# A nanobody against 3-oxoadipate enol-lactonase 2

A glycine sits in the middle of this helical site on 3-oxoadipate enol-lactonase 2 from Moraxella cuniculi. Having no side chain, it leaves open space among its nonpolar neighbors. Our binder is a nanobody of 116 residues, and the target sequence may represent just one domain of the enzyme.

Target: MLEQGLKNIANSAPSRWFGKDFIVHHGAVVARLVDILAHQNTNGYAACCQALAVADVRNKLGNINTPLLSIGGEFDLITPISDAQFIADNIPNAAIATIAASHISNLERPDGFNAIIERFLCTNYY

Starting nanobody: QVQLVESGGGLVQPGGRLRLSCAASGFTSSHYTAQWYRQSPGTERELVAAIFVGYGYTDYGDSVKGRFTISRDNAKTTVYLEMNSLKPEDTATYYCSAVYYRGEYWGRGTQVTVSS

A model of the two together, with the target as the first chain:
Amino acid sequence: MLEQGLKNIANSAPSRWFGKDFIVHHGAVVARLVDILAHQNTNGYAACCQALAVADVRNKLGNINTPLLSIGGEFDLITPISDAQFIADNIPNAAIATIAASHISNLERPDGFNAIIERFLCTNYY
Amino acid sequence: QVQLVESGGGLVQPGGRLRLSCAASGFTSSHYTAQWYRQSPGTERELVAAIFVGYGYTDYGDSVKGRFTISRDNAKTTVYLEMNSLKPEDTATYYCSAVYYRGEYWGRGTQVTVSS
């Protein structure tokens, strides 16, 4: 059943989203995210997964002409730094930044994430 | 409702061992952090150990690393603190606490006294 599968996905996801120290010390945030994911519309979630399975925009990256910042988590096993580097290498006006975090780096390292964003915005949009 | 009940405290000689238990009830999920804190009279409360119950991930205060072990038994909904090589400075009231997304819960504490 899709509902049981989504519950199983939600229960296992935190170890892919965050480092161990974050999970131990911020268990309330982790629990809330699990609750949110577990209660998503299962057909909608499945439709998004199908869209991702067939999506490929790699040959269109060169058409992006605006400044772009690609942020990669140093411990991210879902979308590793090599993915962030590929994006930056294939977009004419792109930069890469790395952050000492796993997949959800804005929650895991909020001050560092905000500092990276601020530097990018100050460099490119004033 | 959510309850935490500590047990296992007592008097022990230096170098001795104790095992504290925290029986937890009323939680609907294992996705929470359980913690042991301790406090001596006239001091600030000190974090001793923490465990994310769902995965068993642990962390420890510097003063107890290598001597204390936090663990859980999810079938019994119980969190343990195994204390080895006890020192007089470990004398304190030990509190079990839990942090869940809808609140923070505390037990009433159990006394540990390390004295010759």
């Amino acid at each position: 059943m899709l509902e049981q599968g989504l519950k199983n996905i939600a229960n296992s996801a935190p170890s892919r989203w965050f480092g161990k120290d974050f999970i131990v010390h911020h268990g309330a945030v982790v629990a809330r995210l699990v609750d949110i994911l577990a209660h998503q519309n299962t057909n909608g979630y499945a439709a998004c997964c199908q869209a991702l399975a067939v999506a490929d925009v790699r040959n269109k990256l060169g058409n992006i002409n605006t400044p772009l910042l690609s942020i990669g988590g140093e411990f991210d096993l879902i979308t590793p730094i090599s993915d962030a580097q590929f994006i930056a290498d294939n977009i004419p006006n792109a930069a890469i930044a790395t952050i000492a975090a796993s997949h959800i780096s804005n929650l895991e390292r909020p001050d560092g994430f905000n500092a990276i964003i601020e530097r990018f915005l100050c460099t490119n949009y004033y | 409702q959510v309850q935490l009940v500590e047990s296992g405290g007592g008097l022990v000689q230096p170098g001795g061992r104790l095992r504290l238990s925290c029986a937890a009830s009323g939680f609907t999920s294992s996705h929470y952090t359980a913690q042991w804190y301790r406090q001596s009279p006239g001091t600030e409360r000190e974090l001793v150990a923490a465990i994310f119950v769902g995965y068993g991930y642990t962390d420890y205060g510097d003063s107890v690393k290598g001597r204390f072990t936090i663990s859980r038994d999810n079938a019994k909904t119980t969190v343990y603190l195994e204390m080895n090589s006890l020192k007089p400075e470990d004398t304190a009231t030990y509190y079990c606490s839990a942090v869940y997304y809808r609140g923070e819960y505390w037990g009433r504490g159990t006394q540990v006294t390390v004295s010759s």

Numbering runs sequentially along each chain rather than following an antibody scheme. Every structure and outcome here is computed, with effects on binding inferred from modelled complexes rather than measured.

The glycine is the target's Gly27, flanked by Ile23, Val24, Val30 and Ala31. The target's Asn11, Pro14 and Ser15 form one edge of the site, and its Arg32 and Asp35 another. All three binding loops of the nanobody make contact: CDR1 through His31 and Thr33, CDR2 through Phe52, Tyr55, Tyr57 and Asp59, and CDR3 through Tyr100 and Tyr101. Each design mutates the running best, initially the starting nanobody, and is compared with it.

## Design 1: D59Y

The binder's Asp59 hydrogen-bonds to target His25 and lies near the like charge of target Asp21. For D59Y, the model expects binding to fall sharply. No reliable complex emerges, so there are no new contacts to inspect. Tyrosine removes the charge repulsion, but its ring may be too large for a spot suited to a short polar group.

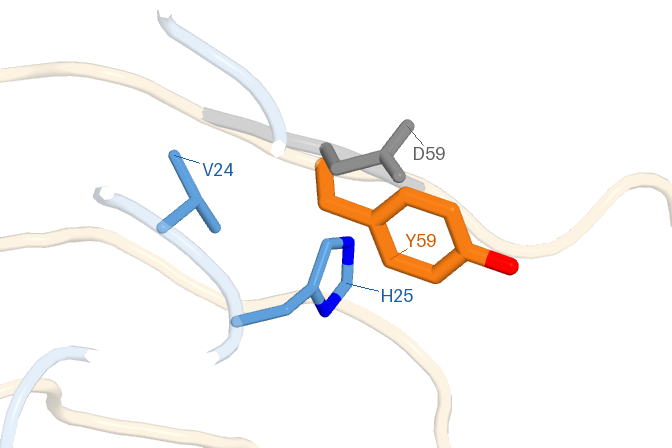
D59Y laid onto the earlier pose near Val24 and His25, with the old side chain gray, the new one orange and target residues blue. Only one of the repeated predictions is pictured each time, with dashes for its possible hydrogen bonds; the description keeps to bonds found in a majority of the models.

## Design 2: Y55M and Y57H

In CDR2, Tyr55 hydrogen-bonds to the backbone of target Asn11 and rests against Pro14, Ser15 and Ile23, while Tyr57 covers the target's Lys20, Ile23 and Val24. Introducing Y55M and Y57H greatly decreases predicted affinity. The nanobody's placement becomes uncertain. Changing both rings may sacrifice too much contact, though we cannot separate their effects.

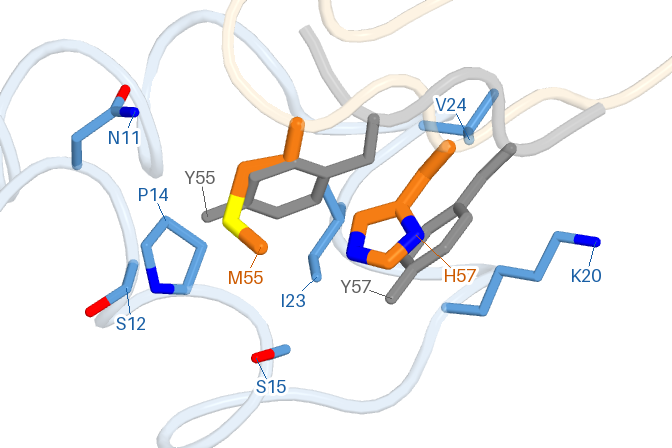
Y55M and Y57H near target Asn11, Pro14, Lys20 and Ile23.

## Design 3: Y100P

Tyr100, in CDR3, leans on target Ala31. When Y100P is introduced, modelled binding improves, and this design becomes the running best. Proline only grazes target Ala28. The binder's Tyr57 loses target Val24, and its Tyr101 loses target Ala31, now lying against Arg32 and Asp35. These contacts do not explain the gain. Proline restricts backbone motion, so it may favor a useful loop shape.

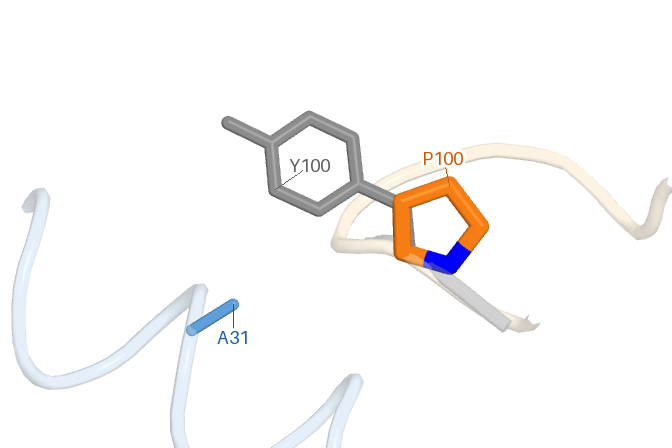
Y100P beside target Ala31.

## Design 4: H31L and F52D

The binder's His31 now contacts target Asn11, and Phe52 covers the target's Ile23, Val24, Gly27 and Val30. The H31L/F52D form is predicted to perform far worse than the running best. It finds no convincing position on the target. Burying aspartate against a nonpolar patch is probably costly, and leucine gives up histidine's polar groups, so either could contribute.

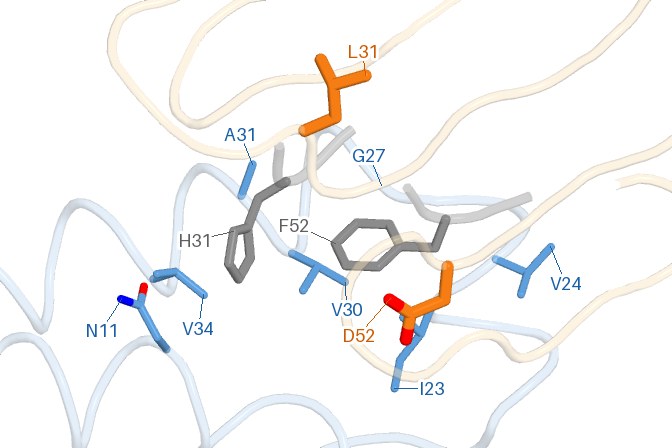
H31L and F52D near target Asn11, Ile23, Gly27 and Val30.

## Design 5: I51L and F52Y

Ile51 in CDR2 just brushes target Val24, while neighboring Phe52 occupies the patch around target Gly27. For I51L with F52Y, the model expects binding to fall steeply. Leu51 makes no lasting contact, and Tyr52 keeps the target's Ile23, Gly27 and Val30 but loses Val24. New hydrogen bonds join binder His31 to target Asn11, and binder Tyr55 to the backbone of target Ser12 and Ser15. The contacts hardly explain so large a drop, but they show that extra hydrogen bonds do not guarantee a better design.

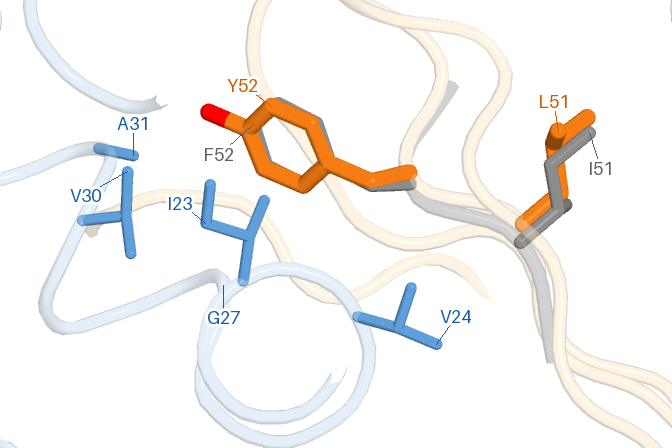
I51L and F52Y near target Ile23, Val24, Gly27 and Val30.

## Design 6: I51H, T58I, V99T and Y101K

The binder's Ile51 and Thr58 lightly touch target Val24, its Val99 skims target Gly27 and Ala28, and its Tyr101 meets target Arg32 and Asp35. Introducing all four mutations strongly decreases predicted affinity. The model cannot place this nanobody reliably. Lysine could in principle pair with target Asp35, but with changes in both CDR2 and CDR3 we learn little about any one of them.

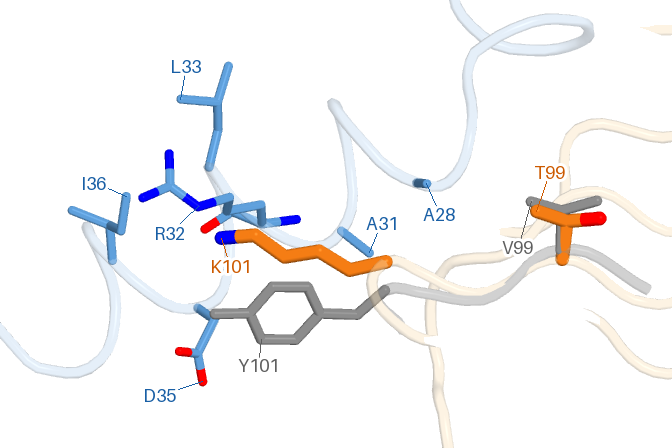
V99T and Y101K laid onto the earlier pose near target Ala28, Arg32 and Asp35.

## Design 7: H31T

His31, in CDR1, sits against target Asn11. When H31T is introduced, modelled binding declines steeply. No dependable binding arrangement remains. Because this is a lone mutation, the loss belongs to this position. Threonine is polar too, but it probably lacks the reach and flat surface of the histidine ring.

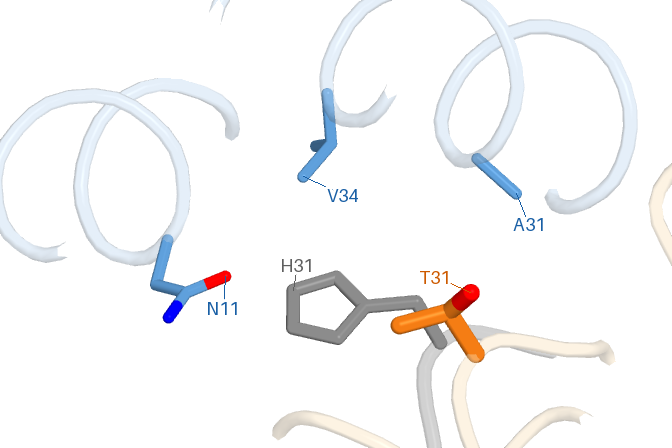
H31T near target Asn11, Ala31 and Val34.

## Design 8: V99I

Val99, in CDR3, makes glancing contact with target Gly27 and Ala28. The V99I form is predicted to perform on a par with the running best and is not carried forward. Isoleucine touches the same residues just as lightly, while binder Tyr57 regains target Val24 and binder Tyr101 regains target Ala31. There seems to be room for an extra carbon, but little reward for it.

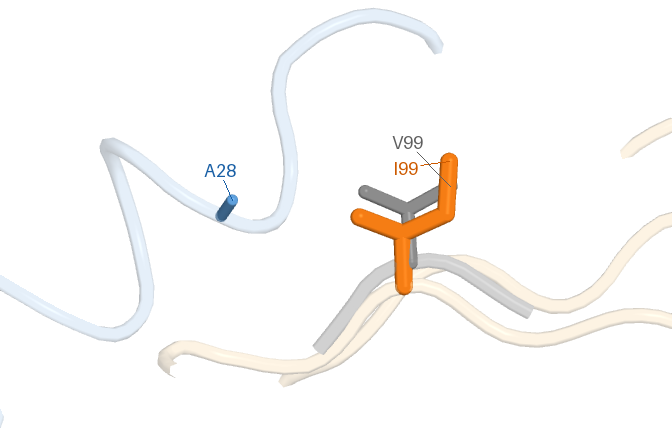
V99I beside target Ala28.

## Design 9: T58W

Thr58, in CDR2, is only marginally in contact with target Val24. For T58W, the model expects binding to fall a long way. The complex is too uncertain to read. Such a slight original contact does not explain the loss, though replacing a β-branched residue with a bulky ring may disturb the neighboring Tyr57 and Asp59 of the binder.

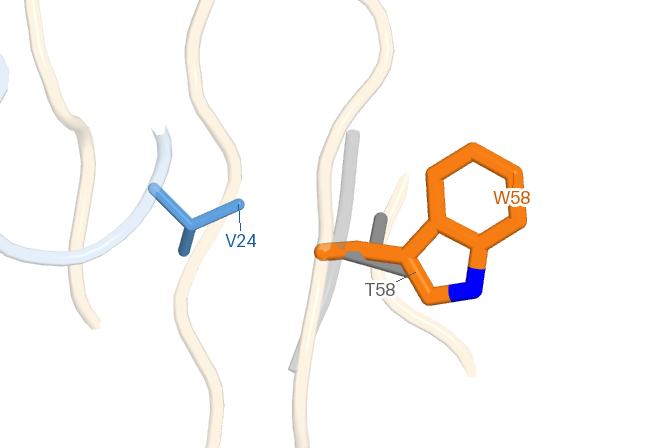
T58W laid onto the earlier pose near target Val24.

## Design 10: Y55V and T58V

The binder's Tyr55 spans the target's Asn11 backbone, Pro14, Ser15 and Ile23, and Thr58 grazes target Val24. Introducing Y55V and T58V greatly decreases predicted affinity. Val58 keeps the light touch, but Val55 retains only target Pro14, and a new hydrogen bond from binder His31 to target Asn11 does not compensate. Valine may be too short to reach target Ile23, although T58V could share the blame.

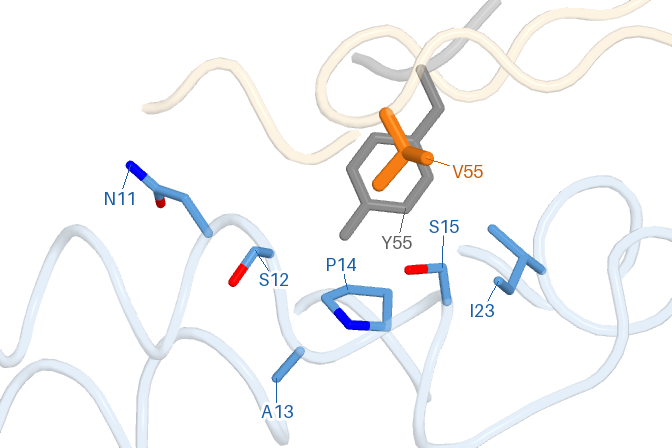
Y55V near target Asn11, Pro14, Ser15 and Ile23.

## Design 11: T33A, Y55L, D59E and Y101F

Three of these binder residues make hydrogen bonds: Thr33 to the backbone of target Val24, Tyr55 to the backbone of target Asn11, and Asp59 to target His25. Tyr101 lies against target Arg32 and Asp35. When all four mutations are introduced, modelled binding declines sharply. No trustworthy complex forms. Alanine removes Thr33's hydroxyl, and glutamate keeps a negative charge near target Asp21. Both are plausible costs, but neither is isolated.

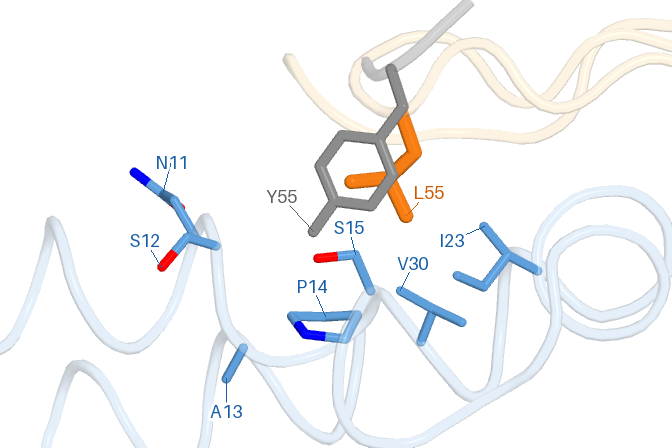
Y55L laid onto the earlier pose near target Asn11, Pro14 and Ile23.

## Design 12: Y55N and Y57W

The binder's Tyr55 and Tyr57 share target Ile23, with the former also covering target Pro14 and the latter target Lys20. The Y55N/Y57W form is predicted to perform far worse than the running best. Its position on the target is unresolved. Asparagine offers little nonpolar surface, and tryptophan may overfill the space next door.

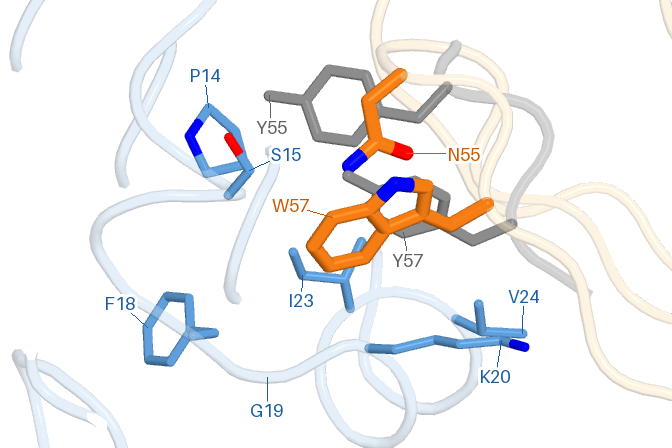
Y55N and Y57W near target Pro14, Ser15, Lys20 and Ile23.

## Design 13: F52L and Y57F

The binder's Phe52 lies over the patch around target Gly27, and Tyr57 rests on target Lys20 and Ile23. For F52L with Y57F, the model expects binding to fall heavily. It settles on no clear arrangement. Both mutations look conservative, yet branched leucine may fit a shallow surface less well than a flat ring, and the lost hydroxyl could matter too.

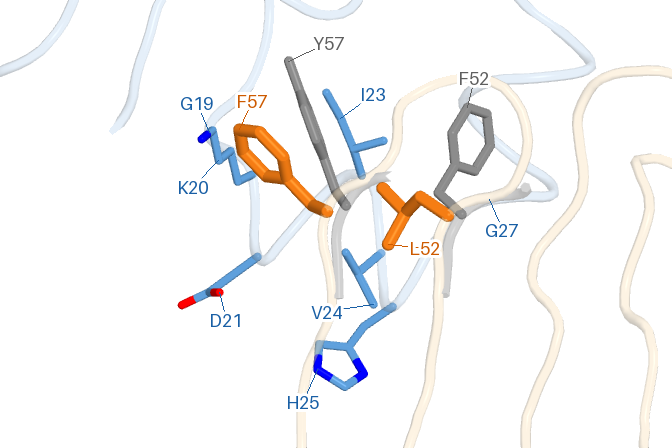
F52L and Y57F laid onto the earlier pose near target Lys20, Ile23, Val24 and Gly27.

## Design 14: A50R and Y101R

Ala50, in CDR2, just reaches target Val24, while Tyr101 contacts target Arg32 and Asp35. Introducing A50R and Y101R greatly decreases predicted affinity. The modelled complex is again unreliable. The two arginines face different surroundings: position 101 has an acidic partner nearby, whereas position 50 puts a long charged chain in a small space beside a valine. Position 50 is therefore the likelier problem.

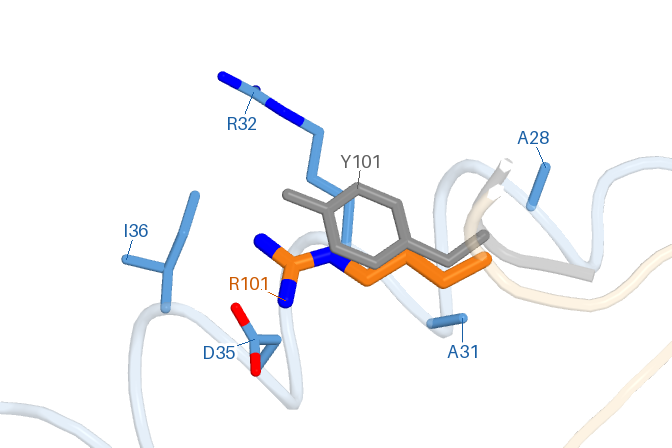
Y101R laid onto the earlier pose near target Ala31, Arg32 and Asp35.

## Design 15: Y101V

Tyr101 extends from CDR3 to target Arg32 and Asp35. When Y101V is introduced, modelled binding holds steady, and the running best stays unchanged. Valine contacts target Ala31 instead of the charged pair. The aromatic ring appears dispensable here, perhaps because a small nonpolar contact is worth about as much.

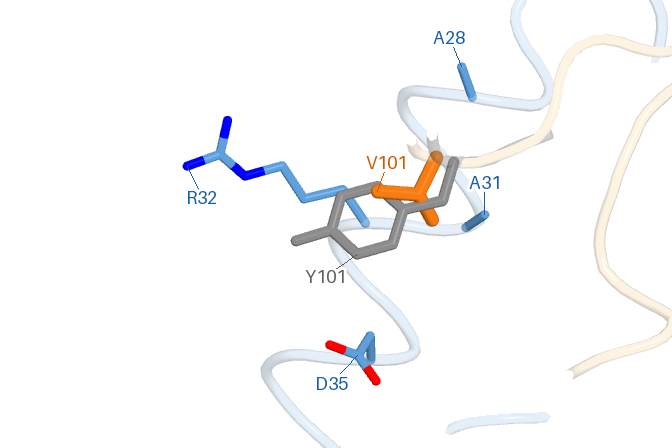
Y101V near target Ala31, Arg32 and Asp35.

## Design 16: F52W

The binder's Phe52 sits on the target's Ile23, Val24, Gly27 and Val30. The F52W form is predicted to perform far worse than the running best. The model finds no credible fit. The space over the glycine apparently has a limit, and tryptophan's fused rings probably exceed it.

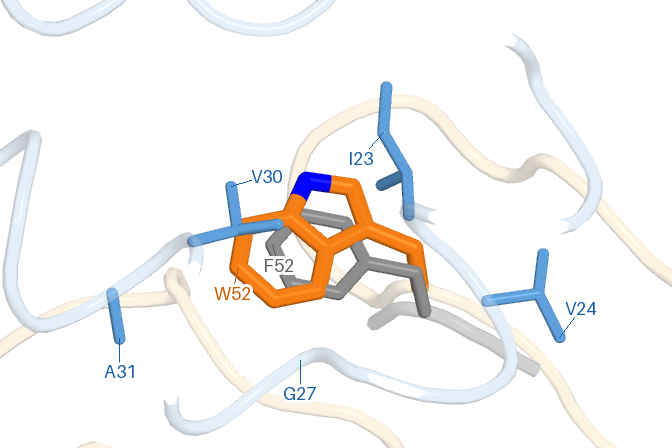
F52W near target Ile23, Val24, Gly27 and Val30.

## Design 17: F52Y and Y101R

The binder's Phe52 covers the central nonpolar patch, and Tyr101 meets target Arg32 and Asp35. For F52Y with Y101R, the model expects binding to rise, making this the running best, with Y100P retained. Tyr52 keeps all of phenylalanine's contacts. Arg101 lies along the target's Ala31, Arg32 and Asp35, makes a backbone hydrogen bond with Arg32 and forms a salt bridge with Asp35. Binder His31 also gains a hydrogen bond to target Asn11.

The salt bridge is an attractive explanation, but neither mutation is tested alone. Each appeared earlier in a poorer design, which casts suspicion on their partners there, I51L and A50R.

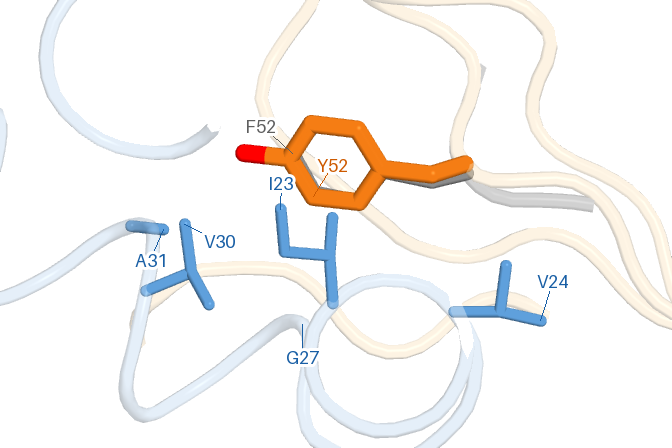
F52Y near target Ile23, Val24, Gly27 and Val30.

## Design 18: G54A, Y55L, D59S and R102L

The binder's Gly54 and Arg102 have no persistent target contacts. Tyr55 bonds to the backbone of target Asn11 and touches Pro14, Ser15 and Ile23, while Asp59 bonds to target His25 close to Asp21. Introducing these four mutations increases predicted affinity, and all are kept.

Leu55 gives up the hydrogen bond and target Ser15 but still bridges target Pro14 and Ile23. Ser59 preserves the bond to target His25 without the like-charge repulsion. Ala54 and Leu102 make no lasting contact. Removing the repulsion may help, though credit belongs to the set.

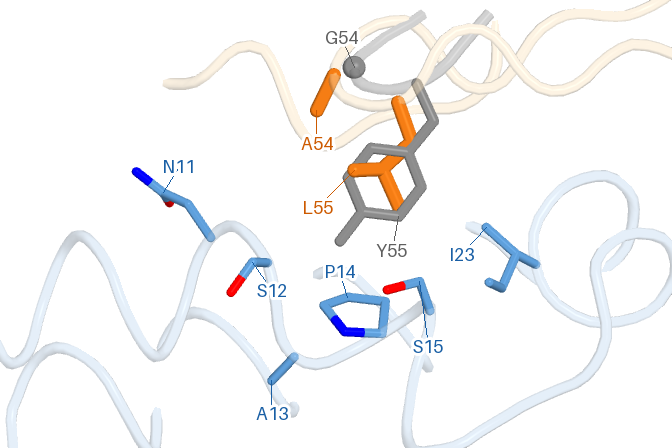
G54A and Y55L near target Asn11, Pro14, Ser15 and Ile23.

## The resulting nanobody

Design 18 is the best overall, carrying F52Y, G54A, Y55L, D59S, Y100P, Y101R and R102L. It is predicted to bind far better than the starting nanobody, although its modelled interface is only moderately confident.

Final nanobody: QVQLVESGGGLVQPGGRLRLSCAASGFTSSHYTAQWYRQSPGTERELVAAIYVALGYTSYGDSVKGRFTISRDNAKTTVYLEMNSLKPEDTATYYCSAVPRLGEYWGRGTQVTVSS

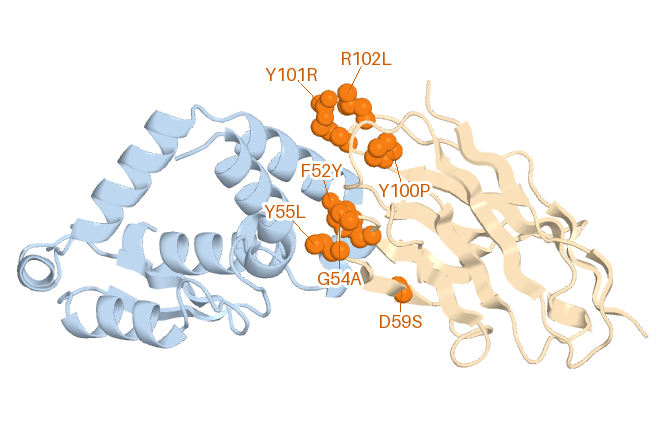
The whole final complex, with the target pale blue, the binder pale orange and side chains that differ from the start shown as orange spheres.

## What this target wants

At the center, the predictions favor a single aromatic ring, phenylalanine or tyrosine, at binder position 52 over the target's Ile23, Val24, Gly27 and Val30. Beside it they favor a side chain at 55 that bridges target Pro14 and Ile23, as leucine and tyrosine do. Tyr57 is worth keeping against target Lys20 and Ile23, though its replacements were only tried in combination.

Around this core, the favored binder residues are polar: His31 for target Asn11, Thr33 for the backbone of target Val24, and a small neutral hydrogen-bonding residue such as Ser59 for target His25. In CDR3, the predictions favor proline at 100 and, in company with Tyr52, arginine at 101 to pair with target Asp35.

They disfavor tryptophan at 52 or 58, tyrosine at 59 and threonine at 31, each costly on its own. With less certainty, they also argue against charged residues at 50 or 52, replacing Ile51, and very short side chains at 55.